Designing a nanobody against a charged helical surface

A helical surface that mixes acids, bases and small nonpolar patches poses an awkward chemical problem. Its polar groups are already well served by water, so a binder that covers them must supply replacement partners while also fitting the shape between them. Our example is a DUF47 domain-containing protein from Brevibacterium, and the binder is a 113-residue nanobody.

Target sequence: MRLRRTPQDTQLFARCTELAELIQGCNLVLAELSGIPADARQQAGARMQELTDQADAALGAITRQLRENYITPLDRGDFFALADHLREVCYQLESVSFAMTSQVFDELPAGVPEMLAVLSHQSDQTLRMTRRLQGHYDQWDYVETMDRLHLRAISLSQSIADAVPLSRRGLTYTAASMQLASSFTQASASFKDVGRIAAAIALKES

Starting nanobody: QVQLVESGGGLVQPGRSLRLSCAASGYTISLSSVAWYRQAPGKQRELVASISFLGSTDYADSVKGRFTISRDNGKNTVYLQMNSLKPEDTAVYYCNVLSRDYWGQGTQVTVSS

Co-folded model of the target and the binder:
């Protein structure tokens, strides 16, 4: 029959989903950056900061709700960790956007569209995970997908490391490109960290 | 000072329609998820509909197919179109900015024959 749902529980999960939607907002900024000229990329920093400010506000609202309620639908420590790591993804995507706006890039390195596709896929799956979280605490398919996509991000980063020195664009371009590849890998790892929290939730709720 | 002002409530017969508005002032809602809640007498406040800043919508099962949430960021306003109203929809309707936990004072909707 139907599971019991309280208004406070539904709001808490909706706030968690808002964090995942902010992550998608960050990815849309990255996609825009990849499609515009170098001299137009500067305004992305302000857009990303608006999104990270909003992620901080969303975590604040979740934290206050967790502090004020005796009964929560999940272990309150796990729910906080999930929300905090979702916010951290926003900050890692902001770091990617900063690296993409480096003045050494007339054009972005080869491989950037593939790395953005990995992050976009991780974002989509994270949003679906948060939307299903109320009532579906056992999301091992999400955990596996975050791990697999992070391995792909590592592989793409290694391909950039192999290819960029051969471009013959000089040491400054090579250094900025490797820092950008590292920022993509760190952003992908932050999604994997969300997956680890989802696994902890699944283990406790089994 | 942040204010959310709901309007558009009233007394209507079953089967009719109402459109609620939630106008925000002192805060720009363009990067916020906004939700409509309702509270009937003697019941807990329940989520009715939500819309994300990206435009994704979600609805309670009891209103799906009858209610439509929308936003106009240029007017800093969120709407709830309520069609095929039933006596069970009678409640005070509140709008809420999720991440900031801002609430309006509510607007009464009464559906009675």
């Amino acid at each position: 029959m139907r599971l019991r749902r309280t208004p406070q529980d539904t709001q808490l999960f909706a706030r968690c989903t808002e964090l995942a939607e902010l992550i998608q907002g960050c990815n849309l900024v990255l996609a825009e950056l990849s499609g515009i000229p170098a001299d137009a990329r500067q305004q992305a920093g302000a857009r990303m900061q608006e999104l990270t400010d909003q992620a901080d506000a969303a975590l604040g609202a979740i934290t206050r709700q967790l502090r004020e309620n005796y009964i929560t639908p999940l272990d309150r420590g796990d729910f906080f960790a999930l929300a905090d790591h979702l916010r951290e993804v926003c900050y890692q995507l902001e770091s990617v956007s900063f690296a993409m706006t480096s003045q050494v890039f007339d054009e972005l390195p080869a491989g950037v569209p593939e790395m953005l596709a990995v992050l976009s896929h991780q974002s989509d799956q994270t949003l679906r995970m948060t939307r299903r979280l109320q009532g579906h605490y056992d999301q091992w398919d999400y955990v596996e997908t975050m791990d697999r996509l992070h391995l792909r991000a590592i592989s793409l980063s290694q391909s950039i490391a192999d290819a960029v020195p051969l471009s013959r664009r000089g040491l400054t371009y090579t250094a900025a490109s490797m820092q950008l590849a590292s920022s993509f890998t760190q952003a992908s790892a932050s999604f994997k960290d969300v997956g680890r929290i989802a696994a902890a939730i699944a283990l406790k709720e089994s | 000072q942040v204010q959310l002002v709901e309007s558009g409530g009233g007394l209507v017969q079953p089967g009719r329609s109402l459109r609620l508005s939630c106008a925000a002032s002192g805060y720009t809602i363009s990067l916020s998820s906004v939700a409509w809640y309702r509270q009937a007498p003697g019941k807990q406040r329940e989520l009715v509909a939500s819309i994300s800043f990206l435009g994704s919508t979600d609805y309670a099962d009891s209103v799906k197919g009858r209610f439509t949430i929308s936003r106009d960021n240029g007017k800093n306003t969120v709407y709830l179109q309520m069609n095929s109203l039933k006596p069970e929809d009678t409640a005070v309707y509140y709008c809420n900015v999720l991440s900031r936990d801002y609430w309006g004072q509510g607007t009464q909707v009464t559906v009675s024959s």

All structures and outcomes here come from computational prediction, with nothing measured in a lab. Numbering runs sequentially along each chain, without an antibody numbering scheme. Every mutation is in the nanobody, and each variant is built on the best design so far, called the parent sequence.

Relative to the parent sequence, S33R/S52N/R100H probably binds about the same. In CDR1, R33 trades a backbone hydrogen bond and packing with the target's E18 for a salt bridge to its E21. In CDR2, N52 adds a hydrogen bond to that same glutamate, while H100 in CDR3 only grazes the surface. Elsewhere, the binder's S56 loses its bond to target R131 and its S99 loses a backbone bond to E18. Gains and losses seem to cancel, and the mutations are dropped.

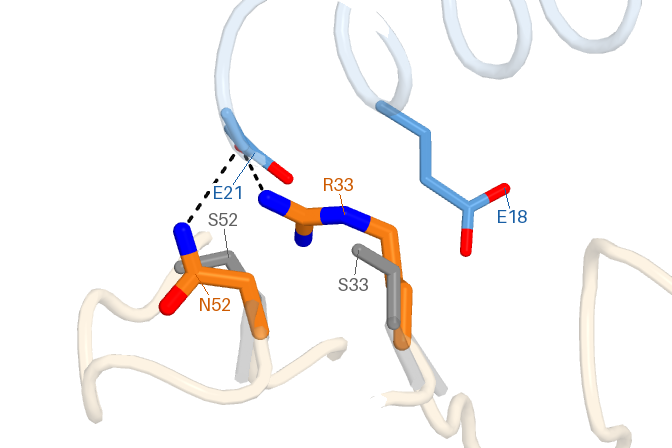
S33R and S52N beside target E18 and E21, with old side chains in gray, new ones in orange and target residues in blue. The close-ups each come from a single predicted structure, whose polar contacts are dashed; a bond that most other predictions lack is treated as absent in the text.

Next comes S56G/S99R/R100L, which is predicted to underperform the parent sequence badly. No reliable bound structure emerges. The original S99 hydrogen-bonds to the target's E18 and Q54 while nestling against its A57 and A58, so arginine may be too large there. But G56 also gives up the hydroxyl that engages target R131, and the three effects cannot be separated.

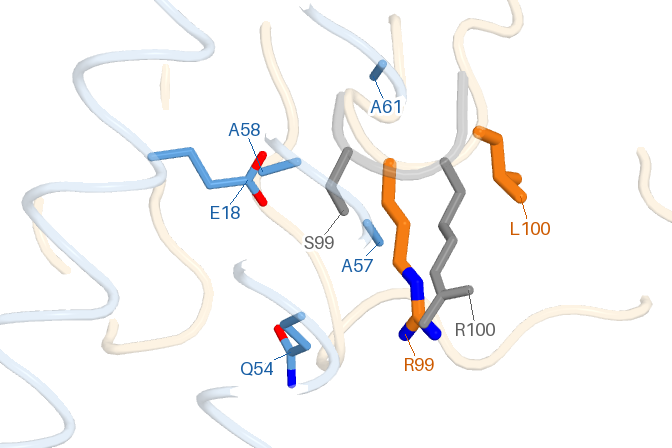
S99R and R100L with target E18, Q54, A57 and A58.

By the model's reckoning, S56N is a stronger binder than the parent sequence. This CDR2 position switches partners: serine hydrogen-bonds to the target's R131, whereas asparagine bonds to and rests against its E21. The longer side chain carries an amide donor, which plausibly suits the position of that carboxylate. S56N is carried forward.

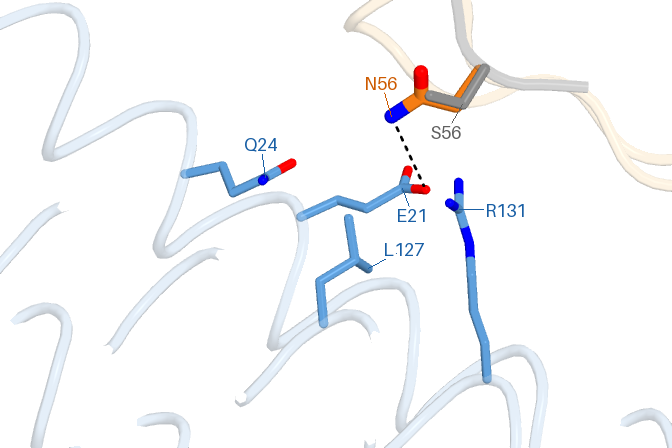
S56N among target E21, Q24, L127 and R131.

Against this new parent sequence, L31I/F53L/L54F probably binds far worse. The binder's F53 spreads across target E21, L22, G25 and L51, but leucine retains only L22. Next door, F54 extends beyond target Q24 to E21, G25 and L28, while I31 in CDR1 almost leaves target E50. The new bond from N56 to E21 also disappears. Moving the aromatic ring along by one position apparently fails to make up for these losses.

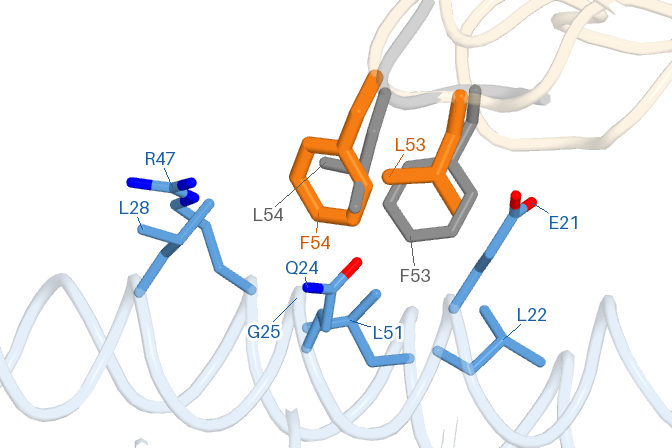
L54F and F53L near target E21, L22, Q24, G25 and L51.

F53R, assessed alone, falls far short of the parent sequence in predicted binding. The model cannot place it with confidence. Glycine has no side chain, so the target's G25 probably leaves a shallow hollow beside L22 and L51 that suits a flat ring. Arginine could in principle pair with nearby E21, but it would bring a charge into that greasy patch.

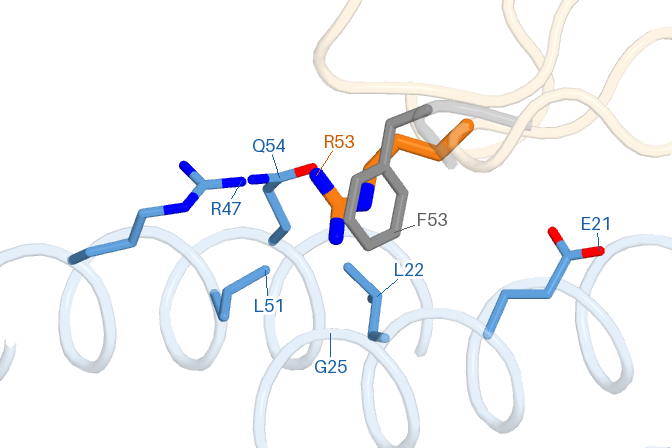
F53R with target E21, L22, G25 and L51.

The model rates Y27M/S33V/F53L a much weaker binder than the parent sequence. It yields no trustworthy complex. The binder's Y27 only brushes target Q54, S33 lies against target E18, and F53 covers the patch around target G25. Losing the ring again is a reasonable suspect, though a branched, nonpolar valine beside the glutamate could also hurt.

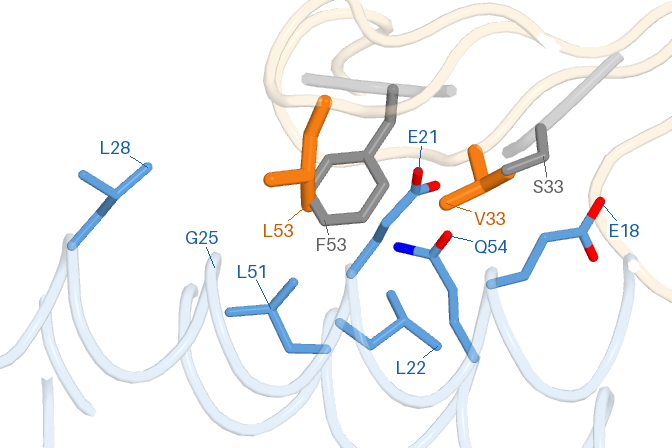
F53L and S33V near target E18, E21, L22 and G25.

Compared with the parent sequence, F53Y/N56S/L98Y probably binds much worse. Its placement is uncertain. The mutations add a hydroxyl to the ring at 53, undo the earlier gain at 56, and put a bulky aromatic where L98 in CDR3 meets the target's A14 and R15. This combination cannot tell us whether tyrosine alone would be tolerated at either site.

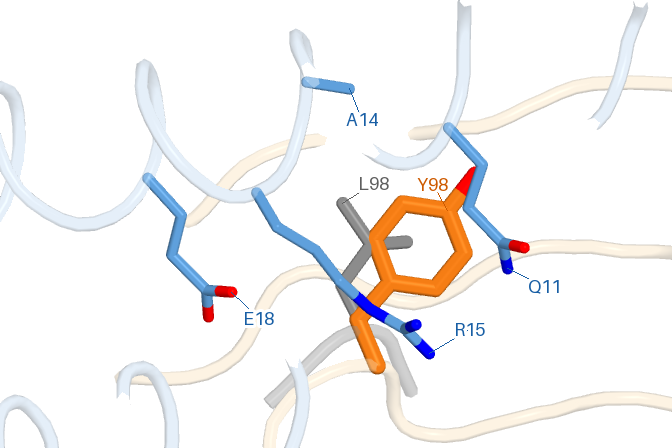
L98Y with target Q11, A14, R15 and E18.

D101A is computed to underperform the parent sequence by a wide margin. The CDR3 aspartate forms salt bridges with the target's R15 and R64, linking the loop to both helical segments. Alanine offers those arginines neither charge nor a hydrogen-bond acceptor, and the model no longer settles on a binding mode. That suggests D101 is an anchor.

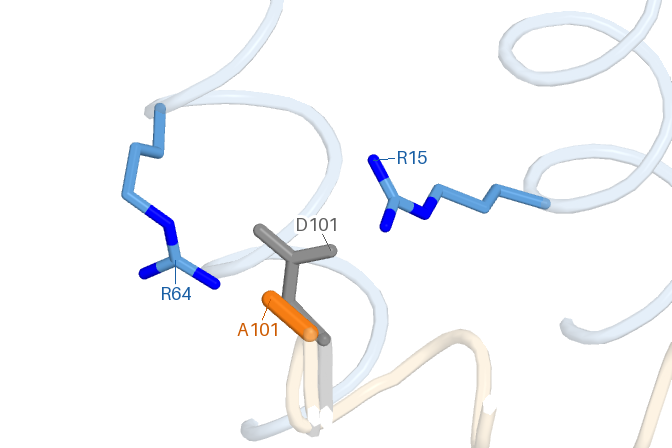
D101A laid onto the earlier design's pose, beside target R15 and R64.

By the model's estimate, L31F is about as good a binder as the parent sequence. The larger CDR1 side chain keeps leucine's contact with target E50 and reaches target L51 too. Meanwhile, the binder's S99 loses its backbone bond to E18, and D101 loses its salt bridge to R64. Extra packing here may be paid for in CDR3, and L31 stays.

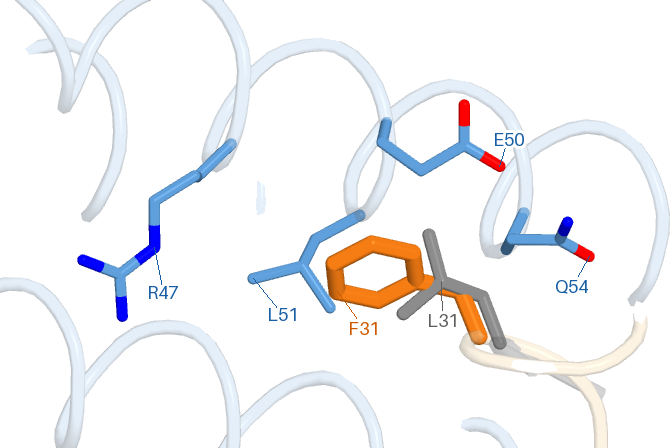
L31F near target R47, E50, L51 and Q54.

Relative to the parent sequence, L98M also probably binds about the same. Methionine lies against the target's A14 and R15 as leucine does, although the backbone bond to R15 is lost, along with the one from binder S33 to target E18. A similarly sized nonpolar chain seems to do the job, but it offers no advantage and is not kept.

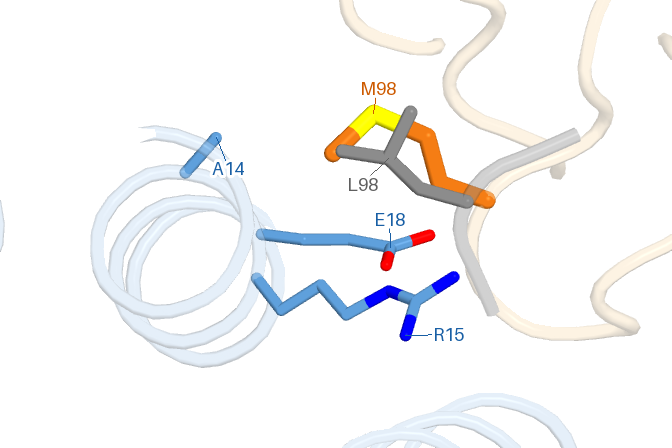
L98M with target A14, R15 and E18.

D101Q trails the parent sequence by a long way in the prediction. Glutamine could still hydrogen-bond to the target's R15 and R64, yet no dependable complex forms. Together with the alanine result, this suggests that the arginines need a negative charge, though glutamine's extra length may also count against it.

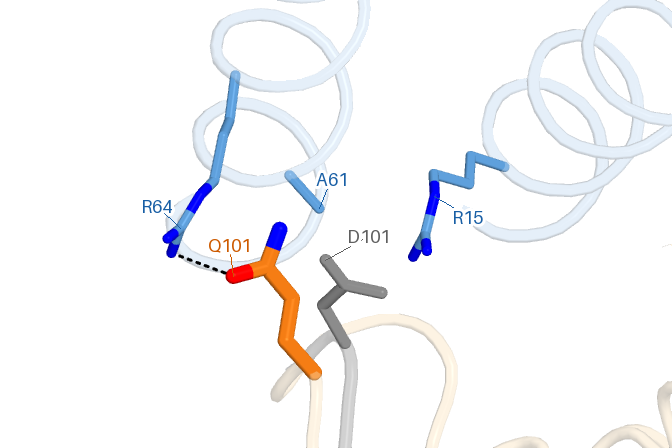
D101Q with target R15, A61 and R64.

As modelled, F53K is a far weaker binder than the parent sequence. Like arginine, lysine leaves the nanobody without a convincing position. A thin, flexible chain with a charged tip is presumably a poor replacement for a ring covering the target's L22, G25 and L51, even with acidic E21 close by.

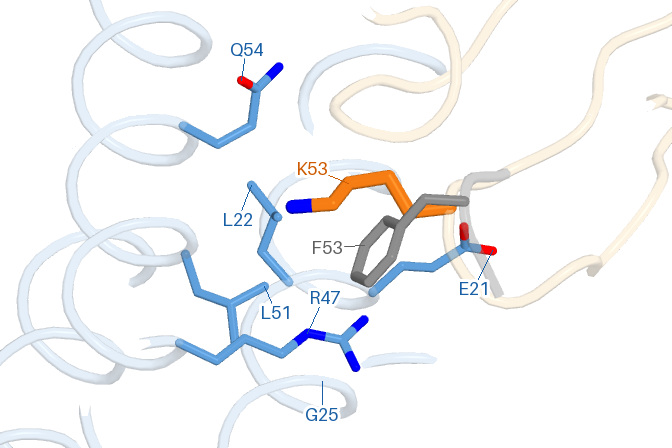
F53K laid onto the earlier design's pose, near target E21, L22, G25 and L51.

Set against the parent sequence, L98I/S99A/R100F probably binds far better. I98 now lies against the target's R15 and E18, leaving A14. A99 gives up serine's hydrogen bonds to E18 and Q54, but rests on Q54 and forms a backbone-to-backbone bond with target A58. F100 covers target D53, Q54 and A57, where arginine leaned only on A57.

The changes reach beyond CDR3. The binder's L31 exchanges packing on target E50 for a backbone bond to Q54, S33 swaps its backbone bond to E18 for a side-chain bond, and framework Q44 meets target Q8. A small residue beside a broad ring may let the loop sit more snugly, but no single mutation can take the credit. All three are carried forward.

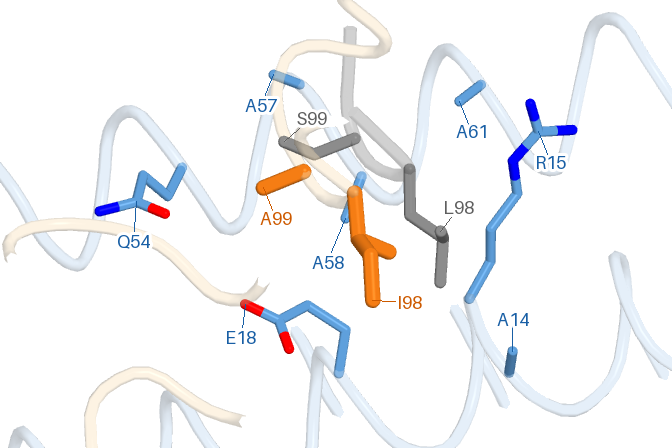
S99A and L98I among target R15, E18, Q54, A57 and A58.

Y27R/I98W/A99I is predicted to fall far below this updated parent sequence. The model finds no credible arrangement. Y27 has only glancing contact with target E50 and Q54, whereas I98 and A99 sit directly against the helices. Crowding in CDR3 is a plausible cause, consistent with the earlier variants carrying Y98 or R99, although none of these enlargements is tested alone.

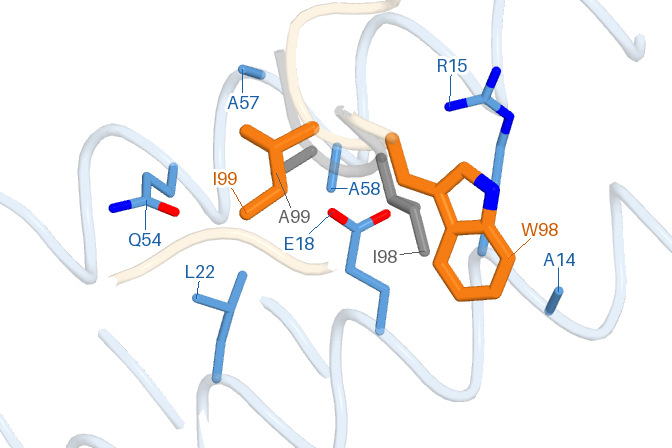
A99I and I98W near target R15, E18, Q54 and A58.

By the model's reckoning, Y27A/S32A/D101R is a much weaker binder than the parent sequence. Again its placement is unresolved. Besides trimming Y27, it removes the hydroxyl through which binder S32 bonds to target Q54 and puts a positive charge where D101 pairs with target R15 and R64. Repulsion is a likely contributor, given that even neutral replacements for D101 fare badly.

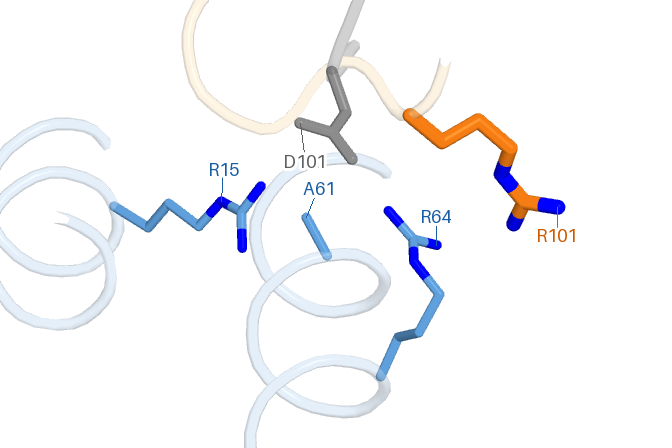
D101R laid onto the earlier design's pose, with target R15, A61 and R64.

Relative to the parent sequence, N56T probably binds far worse. Asparagine's amide contact with target E21 is removed, and no reliable pose remains. That loss is an incomplete explanation, because the starting design docks with serine here. Threonine's extra methyl branch might crowd the site or disturb CDR2, but the contacts do not settle it.

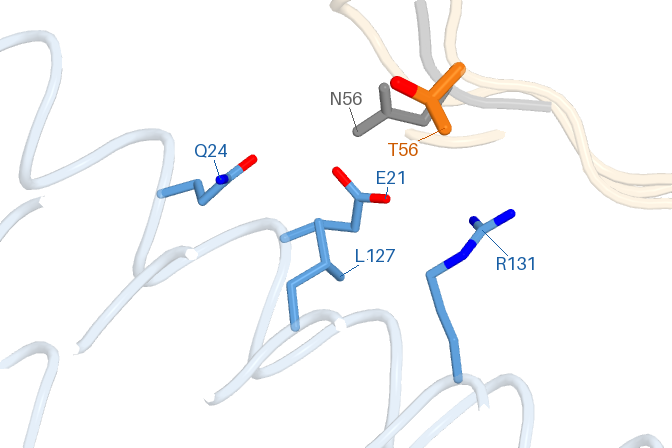
N56T laid onto the earlier design's pose, near target E21, Q24, L127 and R131.

Assessed by itself, S32A underperforms the parent sequence in the model. Without its hydroxyl, this CDR1 residue loses the hydrogen bond to target Q54 and hardly makes contact. The binder's Y27 picks up a bond to target E50, apparently too little to compensate. The milder decline suggests that S32A alone does not account for the collapse of Y27A/S32A/D101R.

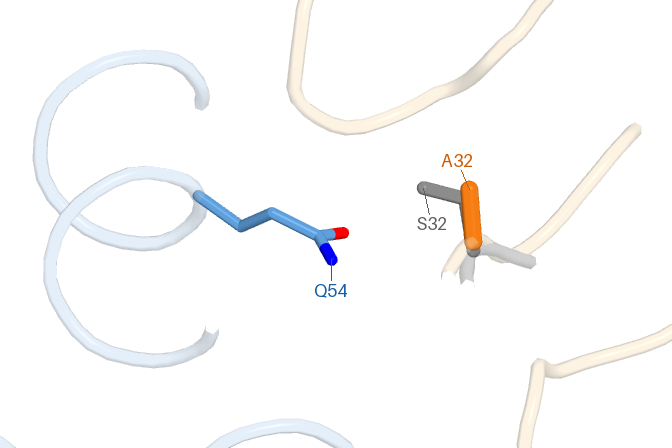
S32A beside target Q54.

L31F, made in the current background, is predicted to be a weaker binder than the parent sequence. Leucine now makes a backbone hydrogen bond to target Q54, while phenylalanine loses it and only skims target R47 and Q54. The same mutation was neutral before CDR3 changed, when position 31 lay against target E50. Its cost seems to depend on how the neighboring loop seats the nanobody.

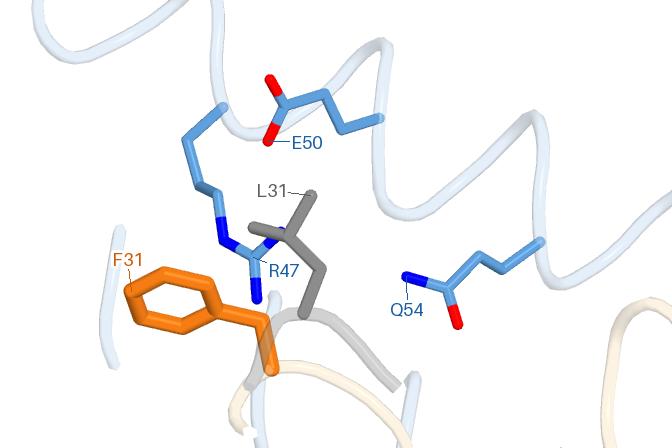
L31F with target R47, E50 and Q54.

The best design overall is S56N/L98I/S99A/R100F, with a confidently modelled interface and far better predicted binding than the start.

Final nanobody: QVQLVESGGGLVQPGRSLRLSCAASGYTISLSSVAWYRQAPGKQRELVASISFLGNTDYADSVKGRFTISRDNGKNTVYLQMNSLKPEDTAVYYCNVIAFDYWGQGTQVTVSS

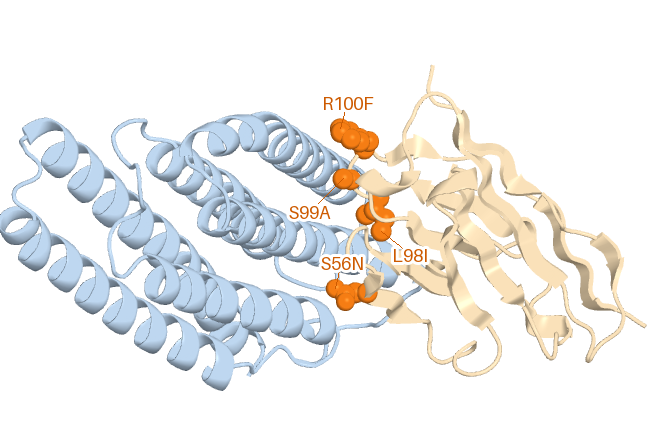
The whole final complex, with the target in pale blue, the binder in pale orange and side chains that differ from the start as orange spheres.

For this target, the predictions favor a binder with two anchors: phenylalanine at 53 over the target's L22, G25 and L51, and aspartate at 101 between its R15 and R64. Around them, they favor compact hydrogen-bonding side chains, especially N56 for target E21 and S32 for target Q54. The binder's S52 and S33 also bond to target E21 and E18, respectively, while framework residues rest on target P7, Q8, T10 and Q11. In CDR3, the preferred combination is a medium nonpolar residue at 98, a small one at 99 and an aromatic at 100, with leucine retained at 31 in CDR1.

The same predictions argue against a positive charge at 53, loss of the acid at 101, threonine at 56 and removal of the hydroxyl at 32. Bulky residues at 98 and 99 also look risky, although that evidence comes only from combined mutations.